# A nanobody against a YARHG domain-containing protein from Devosia

Target sequence: MLRGFVLTLALLAGTGAAMANCYEGLGCDDSAYFSKPQLRQLSCQSLWEVRNMIYQQNGYCFQSDRARKVFSNAGCWINDQGAVKLNVYERKNVATIAEVEKSRGCN

Starting nanobody, numbered sequentially rather than by an antibody scheme: QVQLVESGGGLVQAEGSLRLSCLVSGDVSLIIYMGWYRQAPGKQREFVARILFDGGTIYADSVRGRFTISKDNSKKTLYLQMGSLQPEDTAVYYCRLLAAEDYWGQGTQVTVSS

In silico complex, binder last:
């Protein structure tokens, strides 16, 4: 009951579903590389939101009016986007989504 | 043709409860999340809550602990259980489905009287 129970509860609370975004067909943004063919099926709004949800899950506090209308800053703790730490999957996925956004003329 | 139809709005006294429903019709691909937004008179539309494809939930600070978002995939329905309602919760509430495309319902009015 003691150590195993506490560790299990802490792991569930600390590492659980609240930290990763997982999408039908794409996979989880922190553990899979998103495919360009599937990203190309998404609208500009969907691409923008999927990319920014990577920052949201890593604690970014959104600054722009557009982002604040869509994303909750509840529980955020990082005001500088450059200070947000992304793992290798997250970094690649941000770059791939941005590339698709650019090729689609979204920006 | 995808359509989102909200229901369950109405007039309720402060501290009361309402449950909003949003029925999704049509075929939807690449679902990212479903959510609720609201727009009070003279204000911009604001985020209330969303539920991700995998079931993860996110709430605006103003509703955390009072509202609960949920979904029933077999009925293709999104819910918002609203408790401890206050006059400042008065707004048109919109269902949203973010997928390959971005879909919005027409909204349902919630009015909280003091």
């Amino acid at each position: 009951m003691l150590r195993g129970f506490v560790l299990t509860l802490a792991l569930l609370a600390g590492t659980g579903a609240a930290m990763a975004n997982c999408y039908e067909g794409l996979g989880c943004d922190d553990s899979a590389y998103f495919s360009k063919p599937q990203l190309r099926q998404l609208s500009c709004q969907s691409l923008w939101e999927v990319r920014n949800m990577i920052y949201q899950q890593n604690g970014y506090c959104f600054q722009s009016d557009r982002a604040r209308k869509v994303f909750s800053n509840a529980g955020c703790w990082i005001n500088d986007q450059g200070a947000v730490k992304l793992n290798v999957y997250e970094r690649k996925n941000v770059a791939t989504i941005a590339e698709v956004e650019k090729s689609r003329g979204c920006n | 043709q995808v359509q989102l139809v909200e229901s369950g709005g109405g007039l309720v006294q402060a501290e009361g409860s309402l449950r909003l429903s949003c029925l999704v019709s049509g075929d939807v691909s690449l679902i990212i999340y479903m959510g609720w937004y609201r727009q009070a008179p003279g204000k911009q539309r604001e985020f209330v809550a969303r539920i991700l494809f995998d079931g993860g939930t996110i709430y605006a600070d103003s509703v955390r602990g009072r509202f609960t978002i949920s979904k029933d995939n077999s009925k293709k329905t999104l819910y918002l259980q609203m408790g401890s309602l206050q006059p400042e919760d008065t707004a048109v509430y919109y269902c949203r489905l973010l997928a390959a495309e971005d879909y919005w319902g027409q909204g349902t009015q919630v009015t909280v009287s003091s």

All structures and binding effects here were computed, not measured, and may be mistaken.

## CDR3 and the target's E49

Substituting R to N at position 96 was predicted to weaken binding sharply. In the starting design, this CDR3 arginine formed a salt bridge with the target's E49. With asparagine, the nanobody could not be placed reliably, perhaps because the shorter side chain could not reach that carboxylate.

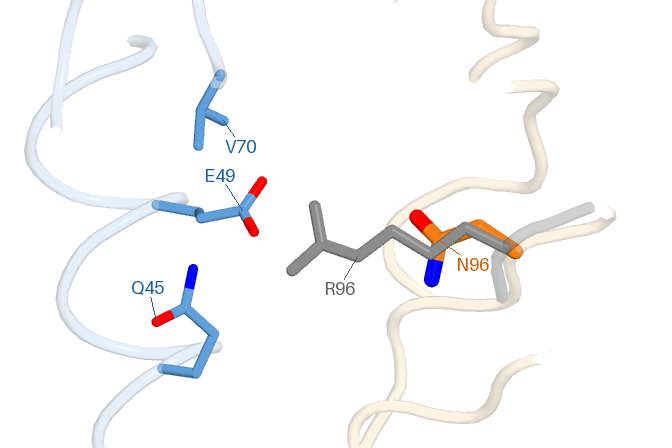
R to N at position 96, with the old side chain in gray, the new one in orange and target residues Q45, E49 and V70 in blue. Here and below, any dashes link polar atoms that lie close in one sampled model; only those that persist from model to model count as bonds in the text.

Predicted affinity was lower with L to I at position 98. The leucine lay against the target's S46 and E49, and isoleucine kept those contacts while adding Q45. The contacts did not explain the loss, though branching nearer the backbone may have suited this helical surface less well.

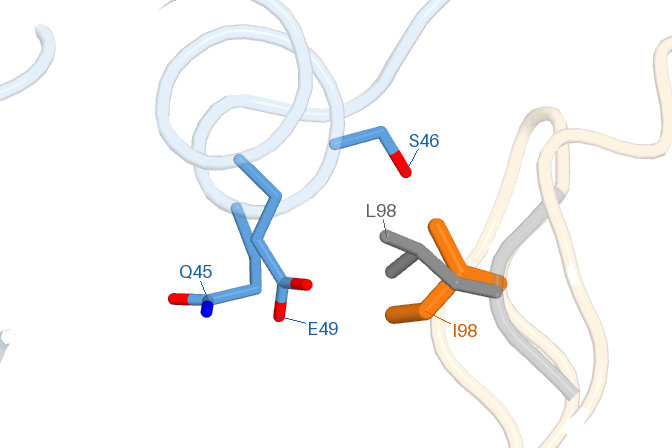
L to I at position 98, beside target Q45, S46 and E49.

## Contacts from CDR2, CDR1 and CDR3

The variant with D to S at position 54, in CDR2, was predicted to boost binding and became the parent sequence. Both side chains rested against the target's C22, so no new contact accounted for the gain. Removing a negative charge may have helped near a loop that carries the target's E24.

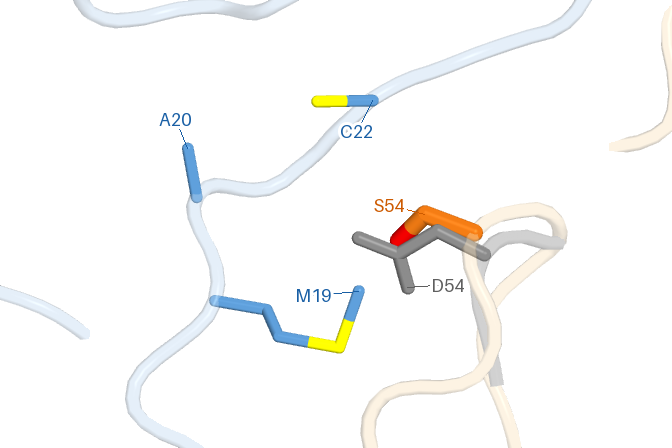
D to S at position 54, with target M19, A20 and C22.

In CDR1, L to A at position 30 was predicted to diminish binding. Leucine had contacted the target's Q41 and L42 while its backbone hydrogen-bonded to E24; alanine only grazed E24 and L42. The binder's I31 also lost its backbone bond to E24, and S54 left C22, suggesting that the leucine helped seat the surrounding loops.

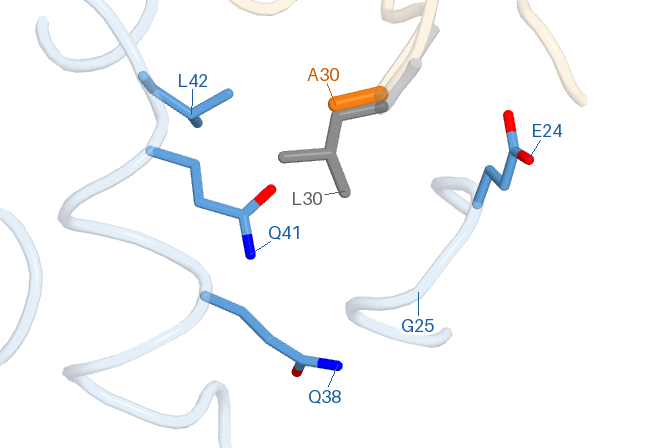
L to A at position 30, among target E24, G25, Q38, Q41 and L42.

With R to D at position 96, predicted affinity was far lower, and no dependable model of the complex emerged. Aspartate would replace the salt bridge with a short, negatively charged side chain, a poor partner for the target's E49.

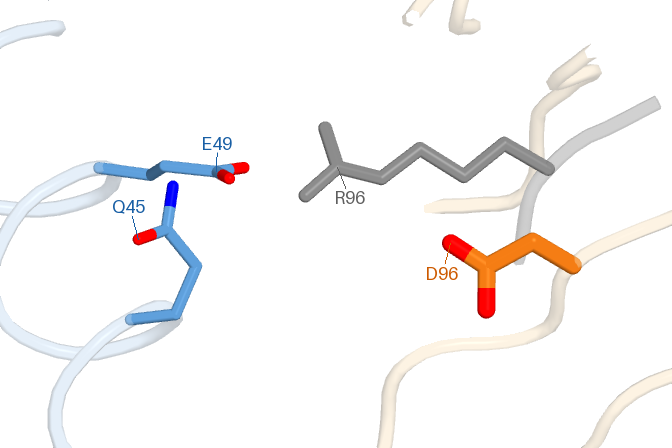
R to D at position 96, near target Q45 and E49.

Changing Y to S at position 33 was predicted to weaken binding. This CDR1 tyrosine had hydrogen-bonded to the target's E49 and lain against both E49 and M53. Serine, apparently too short for that role, only brushed M53, and a new contact between the binder's L52 and that methionine did not compensate.

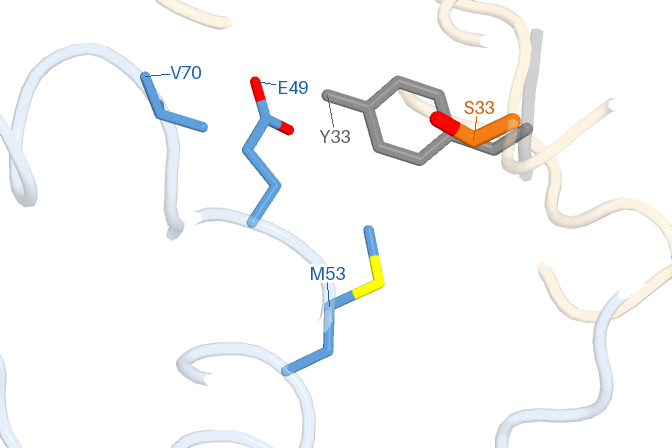
Y to S at position 33, with target E49, M53 and V70.

L to Q at position 30 also gave lower predicted affinity. Glutamine preserved the backbone bond to the target's E24 and the contacts with Q41 and L42, even adding a hydrogen bond to the backbone of Q38. Taken with the alanine variant, this suggested that a sizeable hydrophobic group beside L42 mattered more than an extra polar bond.

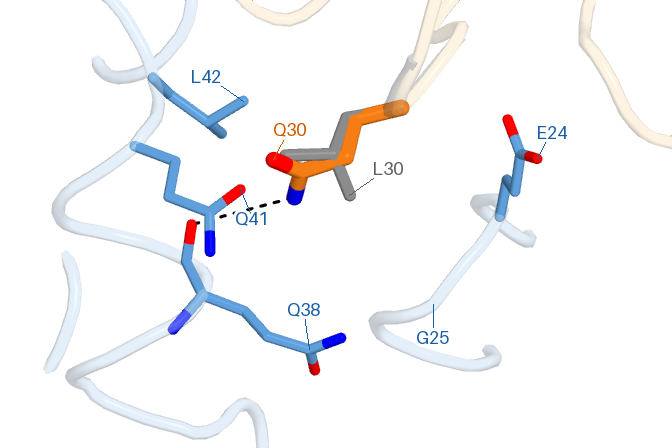
L to Q at position 30, surrounded by target E24, G25, Q38, Q41 and L42.

## CDR3 and CDR1 along the target's helices

D to E at position 102 was predicted to strengthen binding, and the substitution joined S54 in the parent sequence. Aspartate had scarcely reached the target's Q45, whereas glutamate came close to the like charge of E49, hardly an advantage. The gain may have come indirectly: the binder's Y37 acquired a hydrogen bond to the backbone of target V70, and the backbones of Y59 and A100 gained bonds to target S72 and S43, respectively.

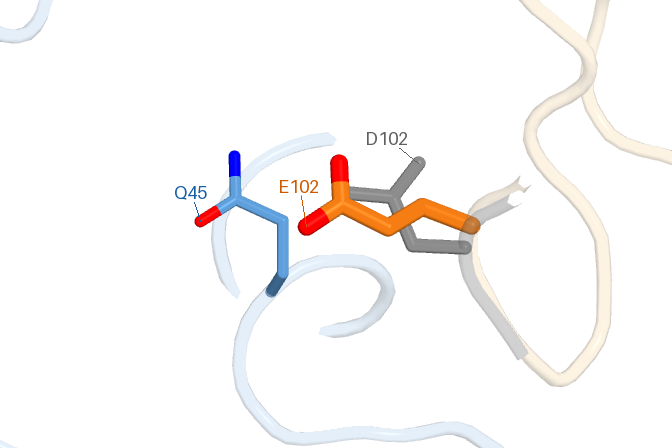
D to E at position 102, next to target Q45.

Predicted affinity fell steeply with A to N at position 99. The backbone hydrogen bond to the target's S46 survived, but the binder's L30 lost contact with target L42, Y37 lost its bond to V70, and A100 lost a bond to S43. The larger side chain may have shifted the nanobody on the target.

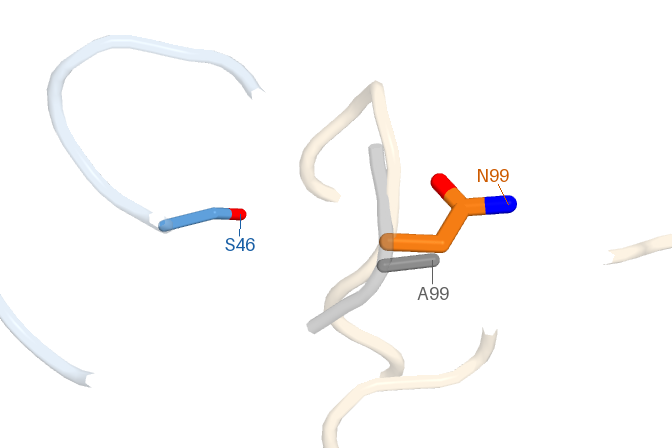
A to N at position 99, beside target S46.

Substituting I to E at position 32 was predicted to diminish binding greatly. Isoleucine had nestled against the target's Y23 and V50, while the glutamate variant had no trustworthy placement. Burying a carboxylate in this hydrophobic patch would probably be costly.

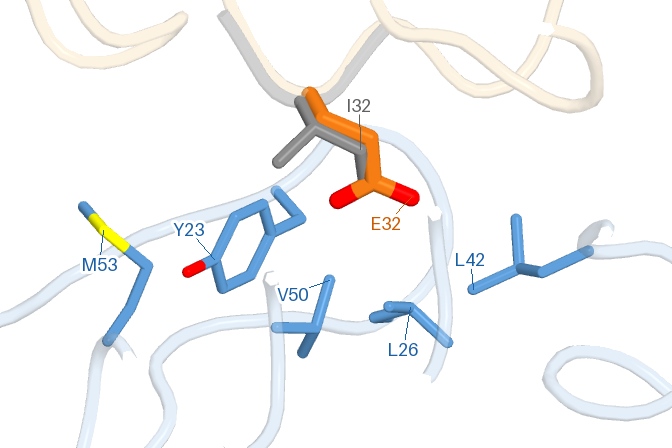
I to E at position 32, among target Y23, L26, L42, V50 and M53.

For A to L at position 100, predicted affinity was much lower. Leucine retained alanine's backbone hydrogen bonding with the target's S43 and added contact with Q41, so the contacts offered no clear explanation. Extra bulk may have been hard to accommodate where the backbones met.

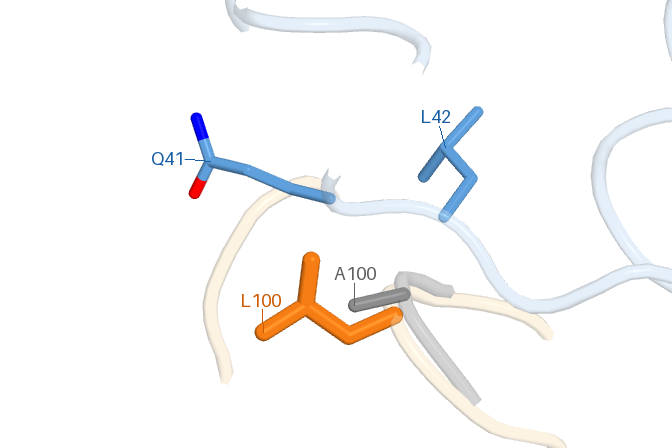
A to L at position 100, with target Q41 and L42.

L to Y at position 98 was predicted to weaken binding severely, leaving the bound arrangement uncertain. The aromatic ring was perhaps too large for leucine's place against the target's S46 and E49. Since isoleucine had also fared worse, shape seemed to matter here as well as size.

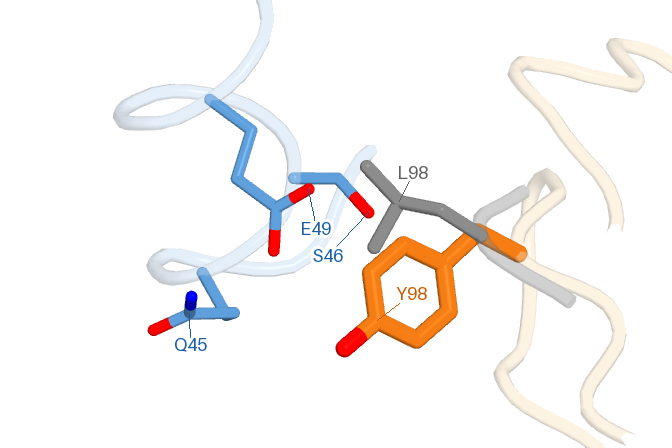
L to Y at position 98, alongside target Q45, S46 and E49.

Predicted affinity was essentially unchanged by Y to K at position 33, and the parent sequence kept tyrosine. Lysine traded the hydrogen bond to the target's E49 for a salt bridge and still lay against M53. The binder's I31 gained a backbone bond to target E24, while Y59 lost its bond to S72. Unlike serine, both longer side chains could evidently serve E49 and M53 together.

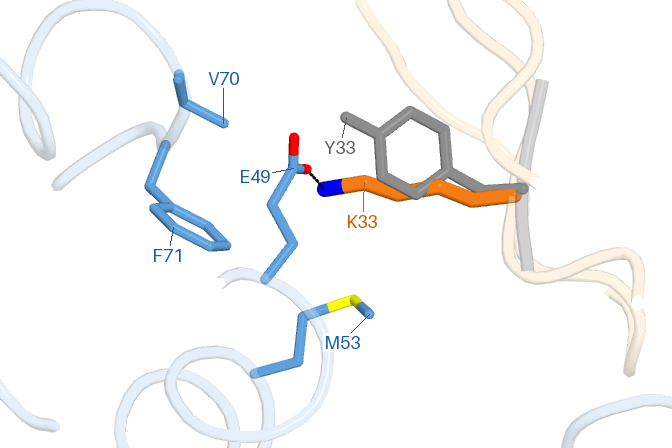
Y to K at position 33, with target E49, M53, V70 and F71.

## CDR2 and the target's loop around C22

G to M at position 55 made no appreciable difference to predicted binding and was not retained. Neither residue held a persistent contact with the target, which probably explained the tolerance. Elsewhere, the binder's Y37 gained packing against target V70, and Y59 lost its bond to S72.

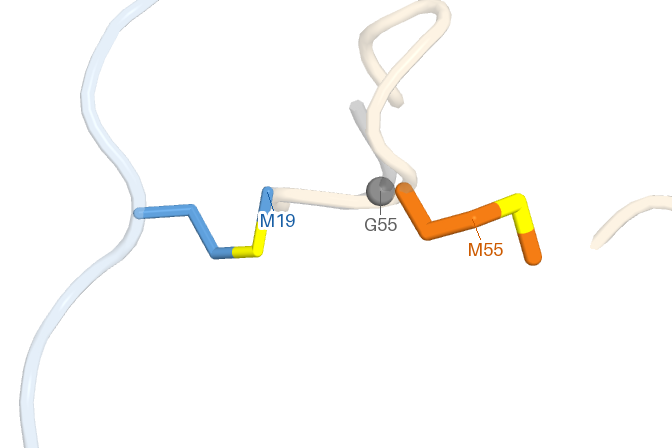
G to M at position 55, shown with target M19.

With S to V at position 54, predicted affinity again stayed about level, so serine remained. Valine touched the target's C22 as serine had, and the binder's L52 picked up contact with target M53. The earlier gain here therefore seemed to reflect losing aspartate more than acquiring a hydroxyl.

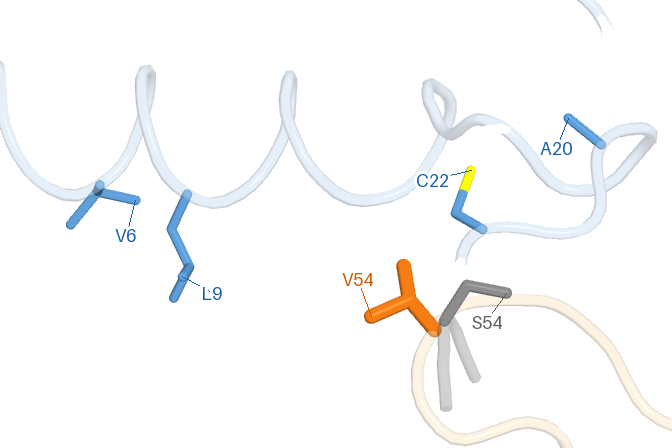
S to V at position 54, with target V6, L9, A20 and C22.

## Position 96 and the target's E49

The substitution R to Y at position 96 was predicted to boost binding and was carried forward. Tyrosine replaced the salt bridge to the target's E49 with a hydrogen bond. The binder's I31 gained packing and a backbone bond with target E24, and F47 formed a backbone bond with target K69, although Y37 lost its bond to V70 and A100 lost one to S43.

The binder's E102 also no longer sat close to E49; it now hydrogen-bonded to target S43 and rested against Q45. Set beside the asparagine and aspartate variants, this suggested that position 96 needed reach and a hydrogen-bond donor more than a positive charge.

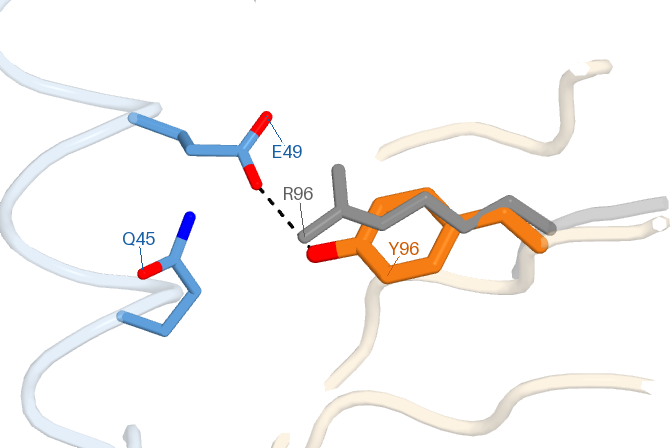
R to Y at position 96, near target Q45 and E49.

## The whole interface

The best design combined D to S at position 54, R to Y at position 96 and D to E at position 102. Its predicted affinity was far higher than that of the starting nanobody, and its interface was modelled with confidence.

Final sequence: QVQLVESGGGLVQAEGSLRLSCLVSGDVSLIIYMGWYRQAPGKQREFVARILFSGGTIYADSVRGRFTISKDNSKKTLYLQMGSLQPEDTAVYYCYLLAAEEYWGQGTQVTVSS

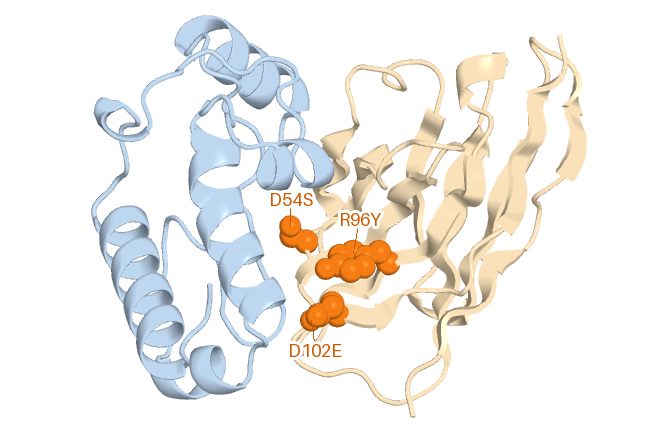
The final complex, with the target in pale blue, the binder in pale orange and side chains that differ from the start as orange spheres.

The predictions favored long, hydrogen-bond-donating side chains facing the target's E49: tyrosine over arginine at binder position 96, and tyrosine or lysine at 33, which also covered target M53. They favored hydrophobic residues in CDR1, with L30 against the target's Q41 and L42, and I32 against Y23, L42 and V50.

In CDR3, leucine fitted best at 98, and alanine at 99 and 100, where the backbone bonded to the target's S46 and S43. Glutamate outperformed aspartate at 102. In CDR2, a small uncharged residue suited position 54, while 55 tolerated methionine without benefit.

The changes to avoid, by these predictions, were short side chains at binder positions 33 and 96, a small or polar residue at 30, acidic residues at 32, 54 and 96, different branching or an aromatic ring at 98, and added bulk at 99 or 100.